# A nanobody against a BrnT family toxin

The surface covered by this nanobody lay where a helical stretch of the target, a BrnT family toxin from Polymorphobacter, neighboured a loop between two strands. It offered acidic side chains, small nonpolar ones and exposed backbone. Structures and outcomes alike were computed, with every effect on binding inferred from models rather than measured.

Target sequence: MTNAAKHGIDFEEAQAIWSDQNRVETGGAFHGDEQRSRVIGQIAGKCWTAIITRRGERIRLISVRRARDDEARFYLG

Starting nanobody: QVQLQESGGGLVQAGGSLRLSCAASGNTRSFRVMGWYRQAPGKEREFVAAIFLSGTTNYADSVKGRFTISRDNAKNTVYLQMNSLKPEDTAVYYCASLAPLYWGQGTQVTVSS

Predicted complex (target, then binder):
């Protein structure tokens, strides 16, 4: 099942999260040399959470889903 | 590289209707998520409506049921039909593409009571 089928947004559309200058990144537990993080931000008026990995300077998008209530509250501060 | 030009703004009586258009040109990959934002004097720019290439839409709560966003992919144009207008809808309306972000120049909508 694709991200779009599961969560209603594809990865190209989800790139809009990086256009939100108020986006926040949290988490970051390492698994080997990869670090998994959440990026929480707005896309088209709704708050989303992108799950990413980092390996050095490279970012890979794993999934994007609607932000949970606690994530949305964290985003708002 | 991407140009967004809004049109259709103006002065209208409360309860009236307007249709905004946004003609988009340039890199078509930038047109996957298109939207409308607005900014009233002394306020921050706020989300109004968005439409994805898939046809999925989202609206701010304040405009649900009154505003409709649509797109014509053959013309690379996005529309905002605004019905039952209220004085609090008065703002400059901006067309935007969101992945990546580009803004239009804005069109003034003024709703008189």
């Amino acid at each position: 099942m694709t991200n779009a089928a599961k969560h209603g947004i594809d990865f190209e559309e989800a790139q809009a999260i990086w256009s939100d200058q108020n986006r926040v990144e949290t988490g970051g537990a390492f698994h080997g040399d990869e670090q998994r993080s959440r990026v929480i931000g707005q896309i088209a008026g709704k708050c989303w959470t992108a799950i990413i990995t980092r390996r050095g300077e490279r970012i890979r998008l794993i999934s994007v889903r609607r932000a949970r209530d606690d994530e949305a509250r964290f985003y708002l501060g | 590289q991407v140009q967004l030009q809004e049109s259709g703004g103006g002065l209208v009586q409360a309860g009236g209707s307007l249709r905004l258009s946004c003609a988009a040109s340039g890199n078509t990959r930038s047109f996957r998520v298109m939207g409308w934002y607005r900014q009233a004097p002394g306020k921050e720019r706020e989300f109004v409506a968005a439409i994805f290439l898939s046809g999925t839409t989202n609206y701010a709560d304040s405009v649900k049921g009154r505003f409709t966003i649509s797109r014509d992919n053959a013309k690379n144009t996005v529309y905002l039909q605004m019905n039952s207008l209220k004085p609090e809808d008065t703002a400059v309306y901006y067309c935007a593409s969101l992945a990546p972000l580009y803004w239009g120049q804005g069109t003034q909508v003024t709703v008189s009571s």

Residues are numbered sequentially along each chain, without an antibody numbering scheme. At the outset, the nanobody's CDR1 faced the toxin's Asp10, Glu12 and Glu13, CDR2 spanned Ile9 to Lys46, and CDR3 reached Gln15, Ala16, Ser19 and Ala44. Every mutation was made in the nanobody, and each candidate was built from and compared with the best design so far.

## 1. Ala50Asp and Ala99Leu

Ala50 in CDR2 rested on the toxin's Ala44, and Ala99 in CDR3 on its Gln15 and Ala16. Predicted affinity fell sharply, and no reliable binding arrangement emerged. A charge against a methyl group or extra bulk against the helix could each have been responsible.

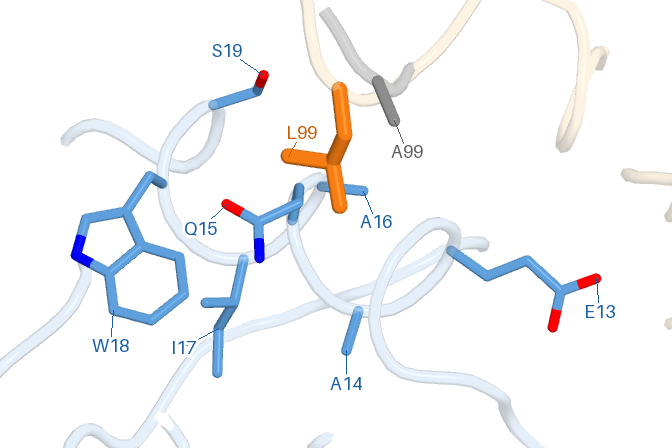
Ala99Leu is overlaid on the earlier pose near target Glu13, Gln15, Ala16 and Ser19, with the old side chain gray, the new one orange and target residues blue. The close-ups each come from a single predicted structure, whose polar contacts are dashed; the text goes by what most predictions agree on, which may be fewer bonds.

## 2. Leu98Pro and Ala99Lys

In CDR3, Leu98 touched the toxin's Ala44 and hydrogen-bonded through its backbone to Ser19, while Ala99 met Gln15 and Ala16. The pair was expected to hurt badly, leaving the complex poorly defined. Proline restricts the backbone and lacks an amide hydrogen, and lysine is long and charged; either might have disrupted the loop.

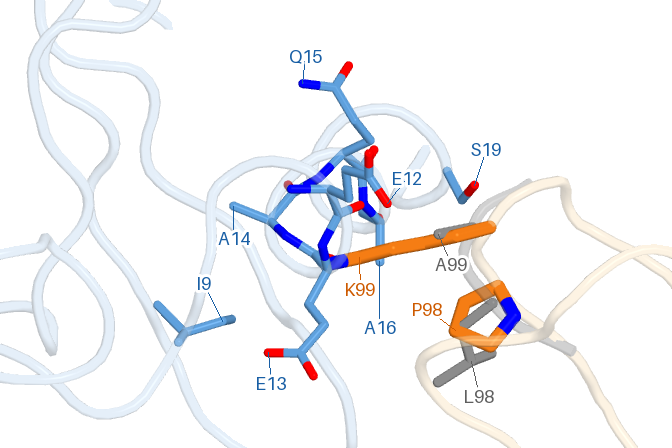
Leu98Pro and Ala99Lys are overlaid on the earlier pose near target Glu13, Gln15, Ala16 and Ser19.

## 3. Val33Lys

Val33 in CDR1 lay against the toxin's Glu13. With lysine there, predicted affinity was far lower, and the nanobody could not be placed with confidence. Although opposite charges can pair, this position probably needed nonpolar contact with the glutamate's carbon chain.

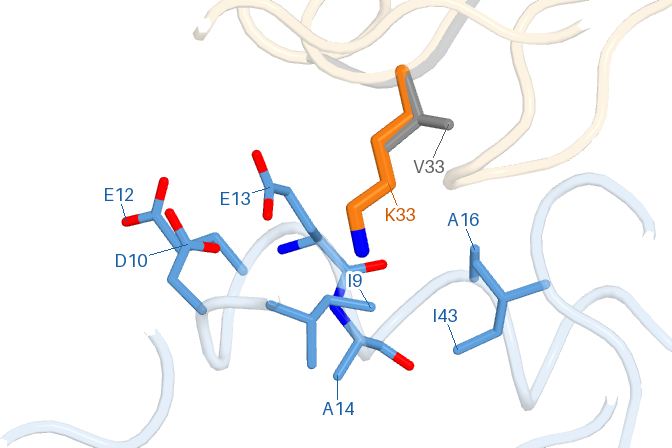
Val33Lys is overlaid on the earlier pose near target Asp10, Glu12, Glu13 and Ile43.

## 4. Val33Ile

This candidate also replaced the valine touching the toxin's Glu13. Predicted affinity increased, making it the best design so far. Ile33 kept the same partner, and its additional carbon may have filled the space more snugly.

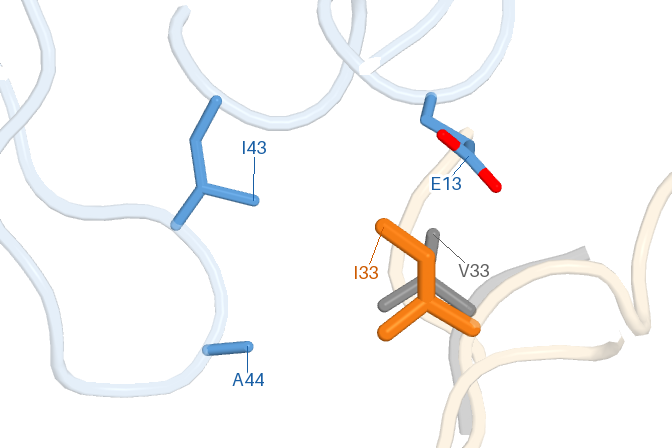
Val33Ile is shown with target Glu13, Ile43 and Ala44.

## 5. Leu98Phe

By now, Leu98 in CDR3 contacted only the toxin's Ala44. Phenylalanine lowered predicted affinity steeply and gave no dependable model of the complex. Both residues are hydrophobic, so the rigid ring's size or shape was the likelier problem.

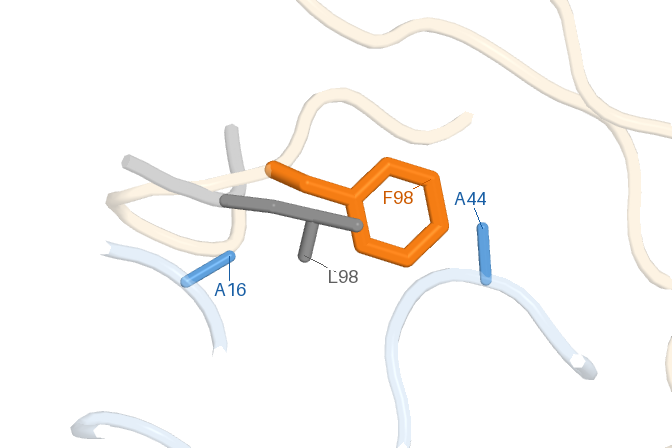
Leu98Phe is shown with target Ala16 and Ala44.

## 6. Ile33Leu and Ala99Val

Ile33 leaned on the toxin's Glu13, and Ala99 on its Ala16. Predicted affinity was higher, and both mutations were carried forward. Leu33 now reached Ala44 as well as Glu13, while Val99 added Glu13 to its contact with Ala16.

In CDR2, the backbone of Leu53 gained a hydrogen bond to the toxin's Glu13 and Ser54 gained one to the Gly8 backbone, although Phe52 left Ala44. Closer packing around Glu13 seemed to have reseated the nanobody, but neither mutation could be credited alone.

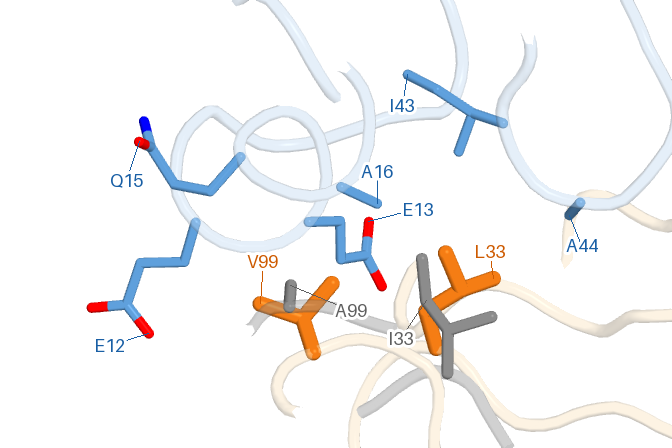
Ile33Leu and Ala99Val are shown with target Glu13, Ala16, Ile43 and Ala44.

## 7. Arg29Phe

In the best design so far, Arg29 of CDR1 formed a salt bridge with the toxin's Glu12. Its replacement caused a large decrease in predicted affinity and left the binding orientation uncertain. A neutral ring presumably could not make up for the lost charge pair.

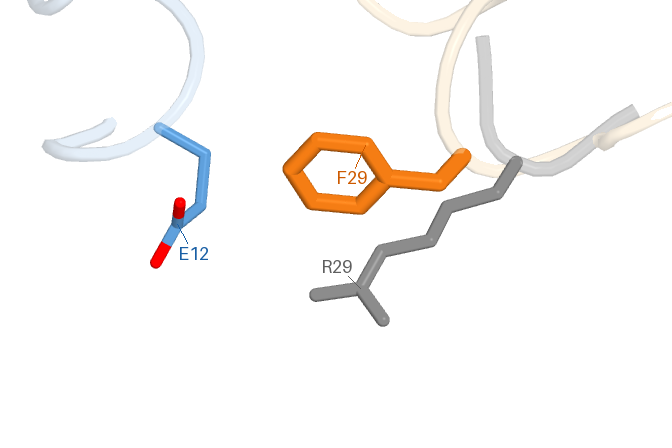
Arg29Phe is shown with target Glu12.

## 8. Val99Ile

Val99 in CDR3 sat against the toxin's Glu13 and Ala16. Predicted affinity was much lower with isoleucine, even though it touched the same residues. Leu98 and Leu101 regained contact with the toxin's Ser19, but Leu33 slipped off Glu13, Phe52 left Ile9, and Leu53 lost its hydrogen bond. One extra carbon apparently levered the nanobody away from more valuable contacts.

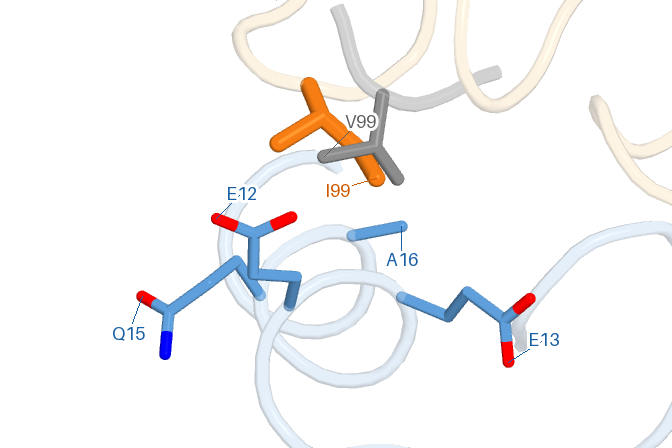
Val99Ile is shown with target Glu12, Glu13, Gln15 and Ala16.

## 9. Asn58Gly

Asn58 in CDR2 hydrogen-bonded to the backbone of the toxin's Ala44 and lay against Lys46. Glycine was expected to hurt greatly, and no convincing complex was obtained. Removing the side chain probably cost an anchor to the toxin's loop and may also have loosened CDR2.

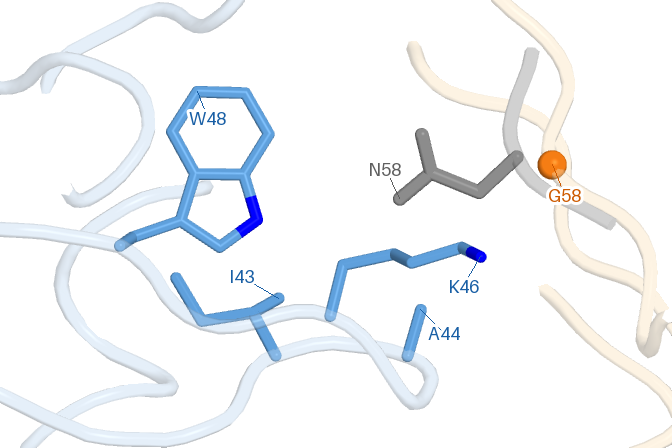
Asn58Gly is shown with target Ile43, Ala44, Lys46 and Trp48.

## 10. Arg29Glu and Phe52Leu

Arg29 paired with the toxin's Glu12, while Phe52 in CDR2 nestled among its Ile9, Glu13, Ile43 and Trp48. Predicted affinity dropped sharply, with no trustworthy placement of the nanobody. Charge repulsion at position 29 and an underfilled hydrophobic patch at 52 were both plausible causes.

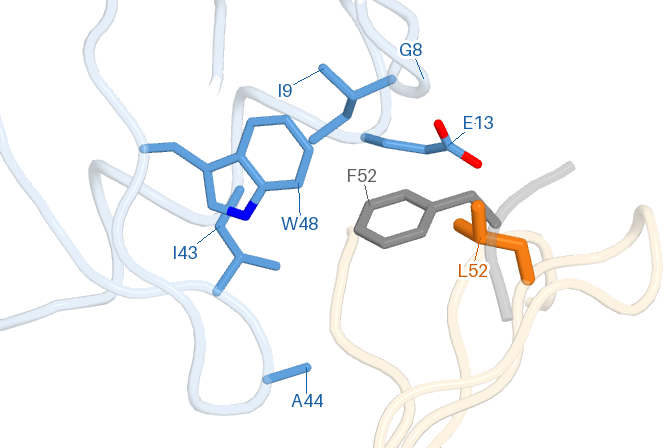
Phe52Leu is shown with target Ile9, Glu13, Ile43 and Trp48.

## 11. Ser54Leu

Ser54 in CDR2 touched the toxin's Gly8 and hydrogen-bonded to its backbone. Predicted affinity decreased. Leu54 contacted the toxin's Ala4 instead, and the nanobody's Thr56 took up a bond to the Gly8 backbone. A small hydroxyl-bearing residue seemed better suited to this exposed backbone.

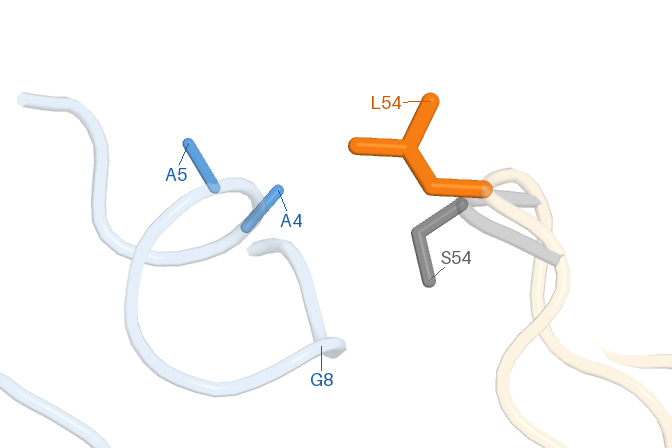
Ser54Leu is shown with target Ala4, Ala5 and Gly8.

## 12. Leu33Ser

Leu33 in CDR1 bridged the toxin's Glu13 and Ala44. Serine gave lower predicted affinity. It still touched Glu13 but fell short of Ala44, supporting the idea that this position needed a sizeable aliphatic side chain.

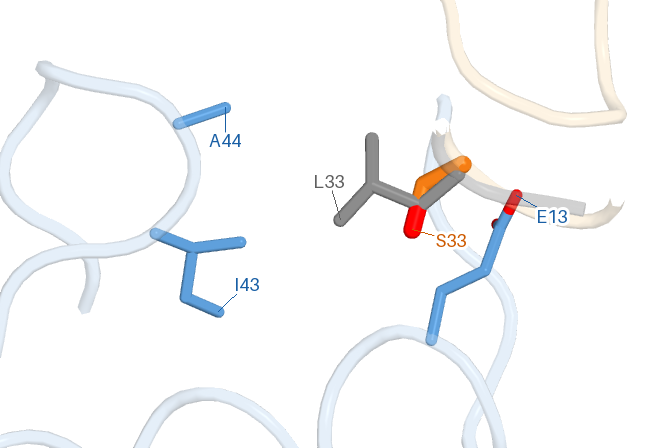
Leu33Ser is shown with target Glu13, Ile43 and Ala44.

## 13. Phe52Leu and Val99Tyr

Phe52 covered the toxin's Ile9, Glu13, Ile43 and Trp48, and Val99 met its Glu13 and Ala16. This candidate had far lower predicted affinity and no well-defined binding mode. Tyrosine probably crowded a site that had already disfavored isoleucine. Phe52Leu had again been paired with another mutation, so its own effect remained unknown.

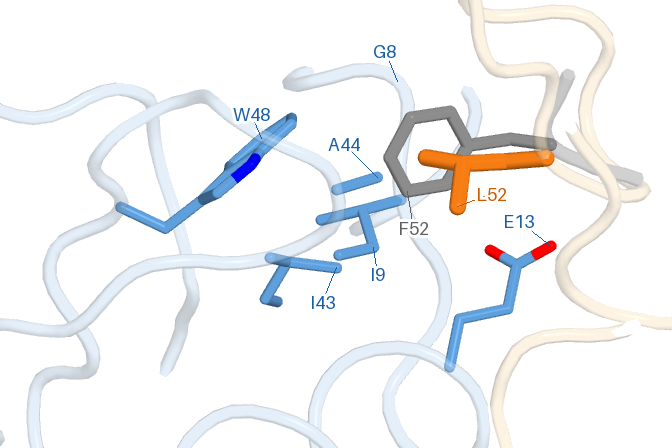
Phe52Leu is shown with target Gly8, Ile9, Glu13, Ile43 and Trp48.

## 14. Thr56Leu

Thr56 in CDR2 rested on the toxin's Gly8. Leucine was expected to help, and this candidate became the best design so far. Leu56 kept Gly8 and extended to Trp48, while the nanobody's Arg32 gained contact with Glu13. The longer nonpolar side chain likely benefited from covering part of the tryptophan ring.

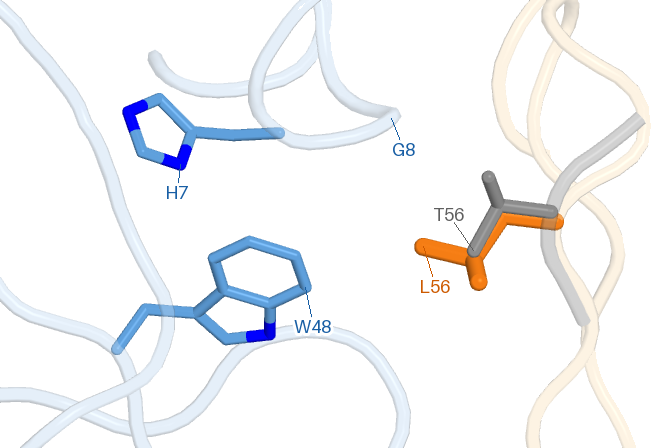
Thr56Leu is shown with target His7, Gly8 and Trp48.

## 15. Arg32Asn

Arg32 in CDR1 made salt bridges with the toxin's Asp10 and Glu12 and lay along Glu12 and Glu13. Predicted affinity decreased greatly, and the models offered no secure fit. Asparagine, short and neutral, presumably lacked both the reach and the charge for this acidic cluster.

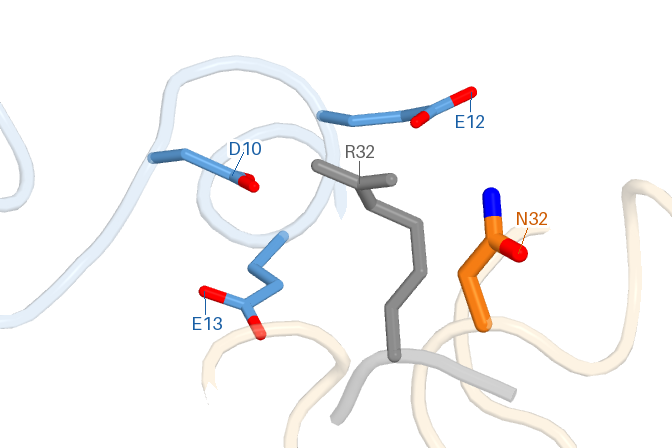
Arg32Asn is shown with target Asp10, Glu12 and Glu13.

## 16. Asn58Thr

Asn58 still bonded to the toxin's Ala44 backbone and touched Lys46. Threonine raised predicted affinity and was retained. It preserved both interactions, and the backbone of the neighboring Tyr59 gained a hydrogen bond to Lys46. The shorter, branched side chain may have drawn this part of CDR2 closer to the toxin.

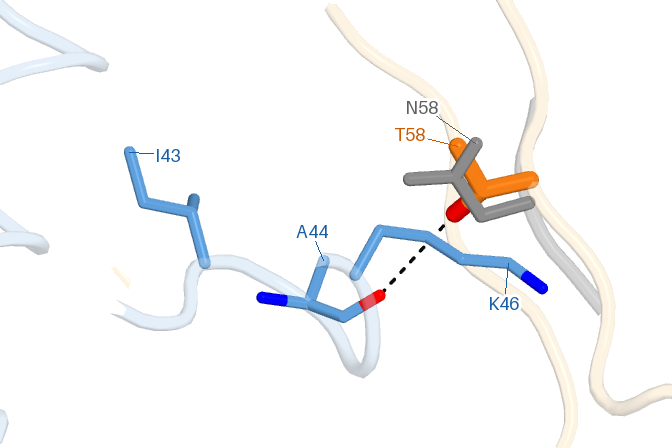
Asn58Thr is shown with target Ile43, Ala44 and Lys46.

## 17. Thr58Ile and Leu98Thr

Thr58 held the toxin's Ala44 backbone and touched Lys46, while Leu98 rested on Ala44. Together, the mutations were expected to hurt. Ile58 contacted Lys46 and Trp48 but lost the hydrogen bond, and Thr98 only grazed Ala16. The nanobody's Leu56 also left Trp48, and Tyr59 lost its bond to Lys46. Both mutations gave up contact with Ala44, so either could have contributed.

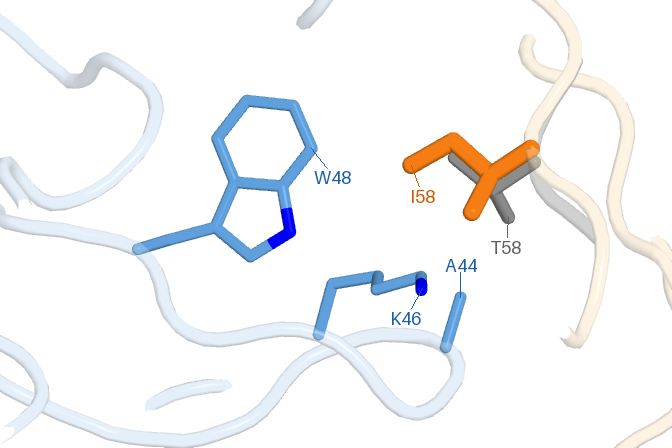
Thr58Ile is shown with target Ala44, Lys46 and Trp48.

## 18. Leu56Thr and Val99Ser

Leu56 spanned the toxin's Gly8 and Trp48, and Val99 its Glu13 and Ala16. Predicted affinity was lower. Thr56 kept only Gly8, while Ser99 touched Glu13 and bonded to the Glu12 backbone but left Ala16. Undoing the earlier gain at position 56 might have explained the decrease by itself, leaving serine's effect unresolved.

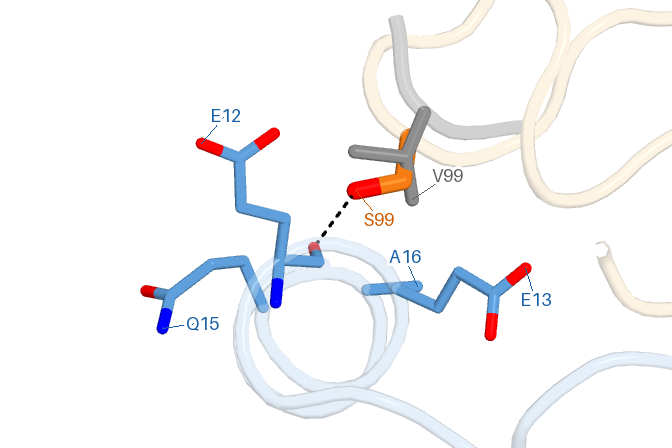
Val99Ser is shown with target Glu12, Glu13, Gln15 and Ala16.

## The final design

Candidate 16 was the best overall, carrying Val33Leu, Thr56Leu, Asn58Thr and Ala99Val. Its predicted affinity was far higher than that of the starting nanobody, and its interface was modelled with confidence.

Final nanobody: QVQLQESGGGLVQAGGSLRLSCAASGNTRSFRLMGWYRQAPGKEREFVAAIFLSGLTTYADSVKGRFTISRDNAKNTVYLQMNSLKPEDTAVYYCASLVPLYWGQGTQVTVSS

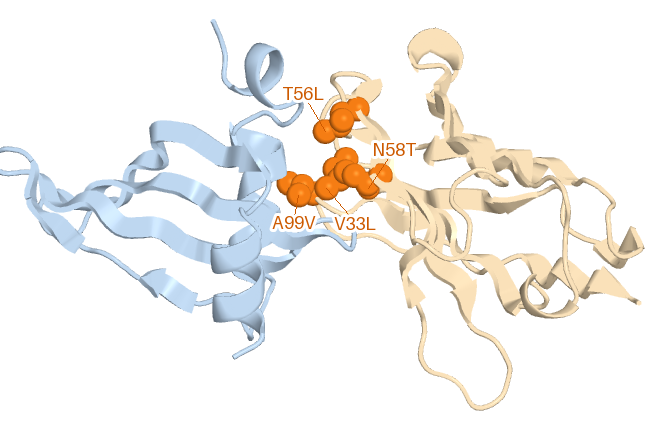
The whole final complex is shown with the target pale blue, the nanobody pale orange and the side chains that differ from the start as orange spheres.

## What the predictions favored

The toxin's Glu13 and Ala44 called for closely fitted nonpolar side chains: leucine at nanobody positions 33 and 98, and valine at 99. Framework Phe47 lay on the toxin's Ala44 and Gly45, while Phe52 and Leu56 covered the hydrophobic surface around Trp48.

The toxin's acidic patch favored arginine at nanobody position 32, which paired with Asp10 in the final model. Arginine at 29 also appeared worth keeping, although its salt bridge was not among the final contacts. Exposed toxin backbone at Gly8 and Ala44 suited the small hydroxyl-bearing Ser54 and Thr58. Backbone hydrogen bonds from Leu53 to the toxin's Glu13 and from Tyr59 to its Lys46, along with a salt bridge from Asp61 to Lys46, completed the interface.

The predictions argued against lysine or serine at 33, an aromatic ring at 98, anything larger than valine at 99, removal of either arginine, and loss of hydrogen bonding at 54 or 58. They favored modest additions of nonpolar bulk where there was room, with the charge pairs and hydrogen bonds preserved.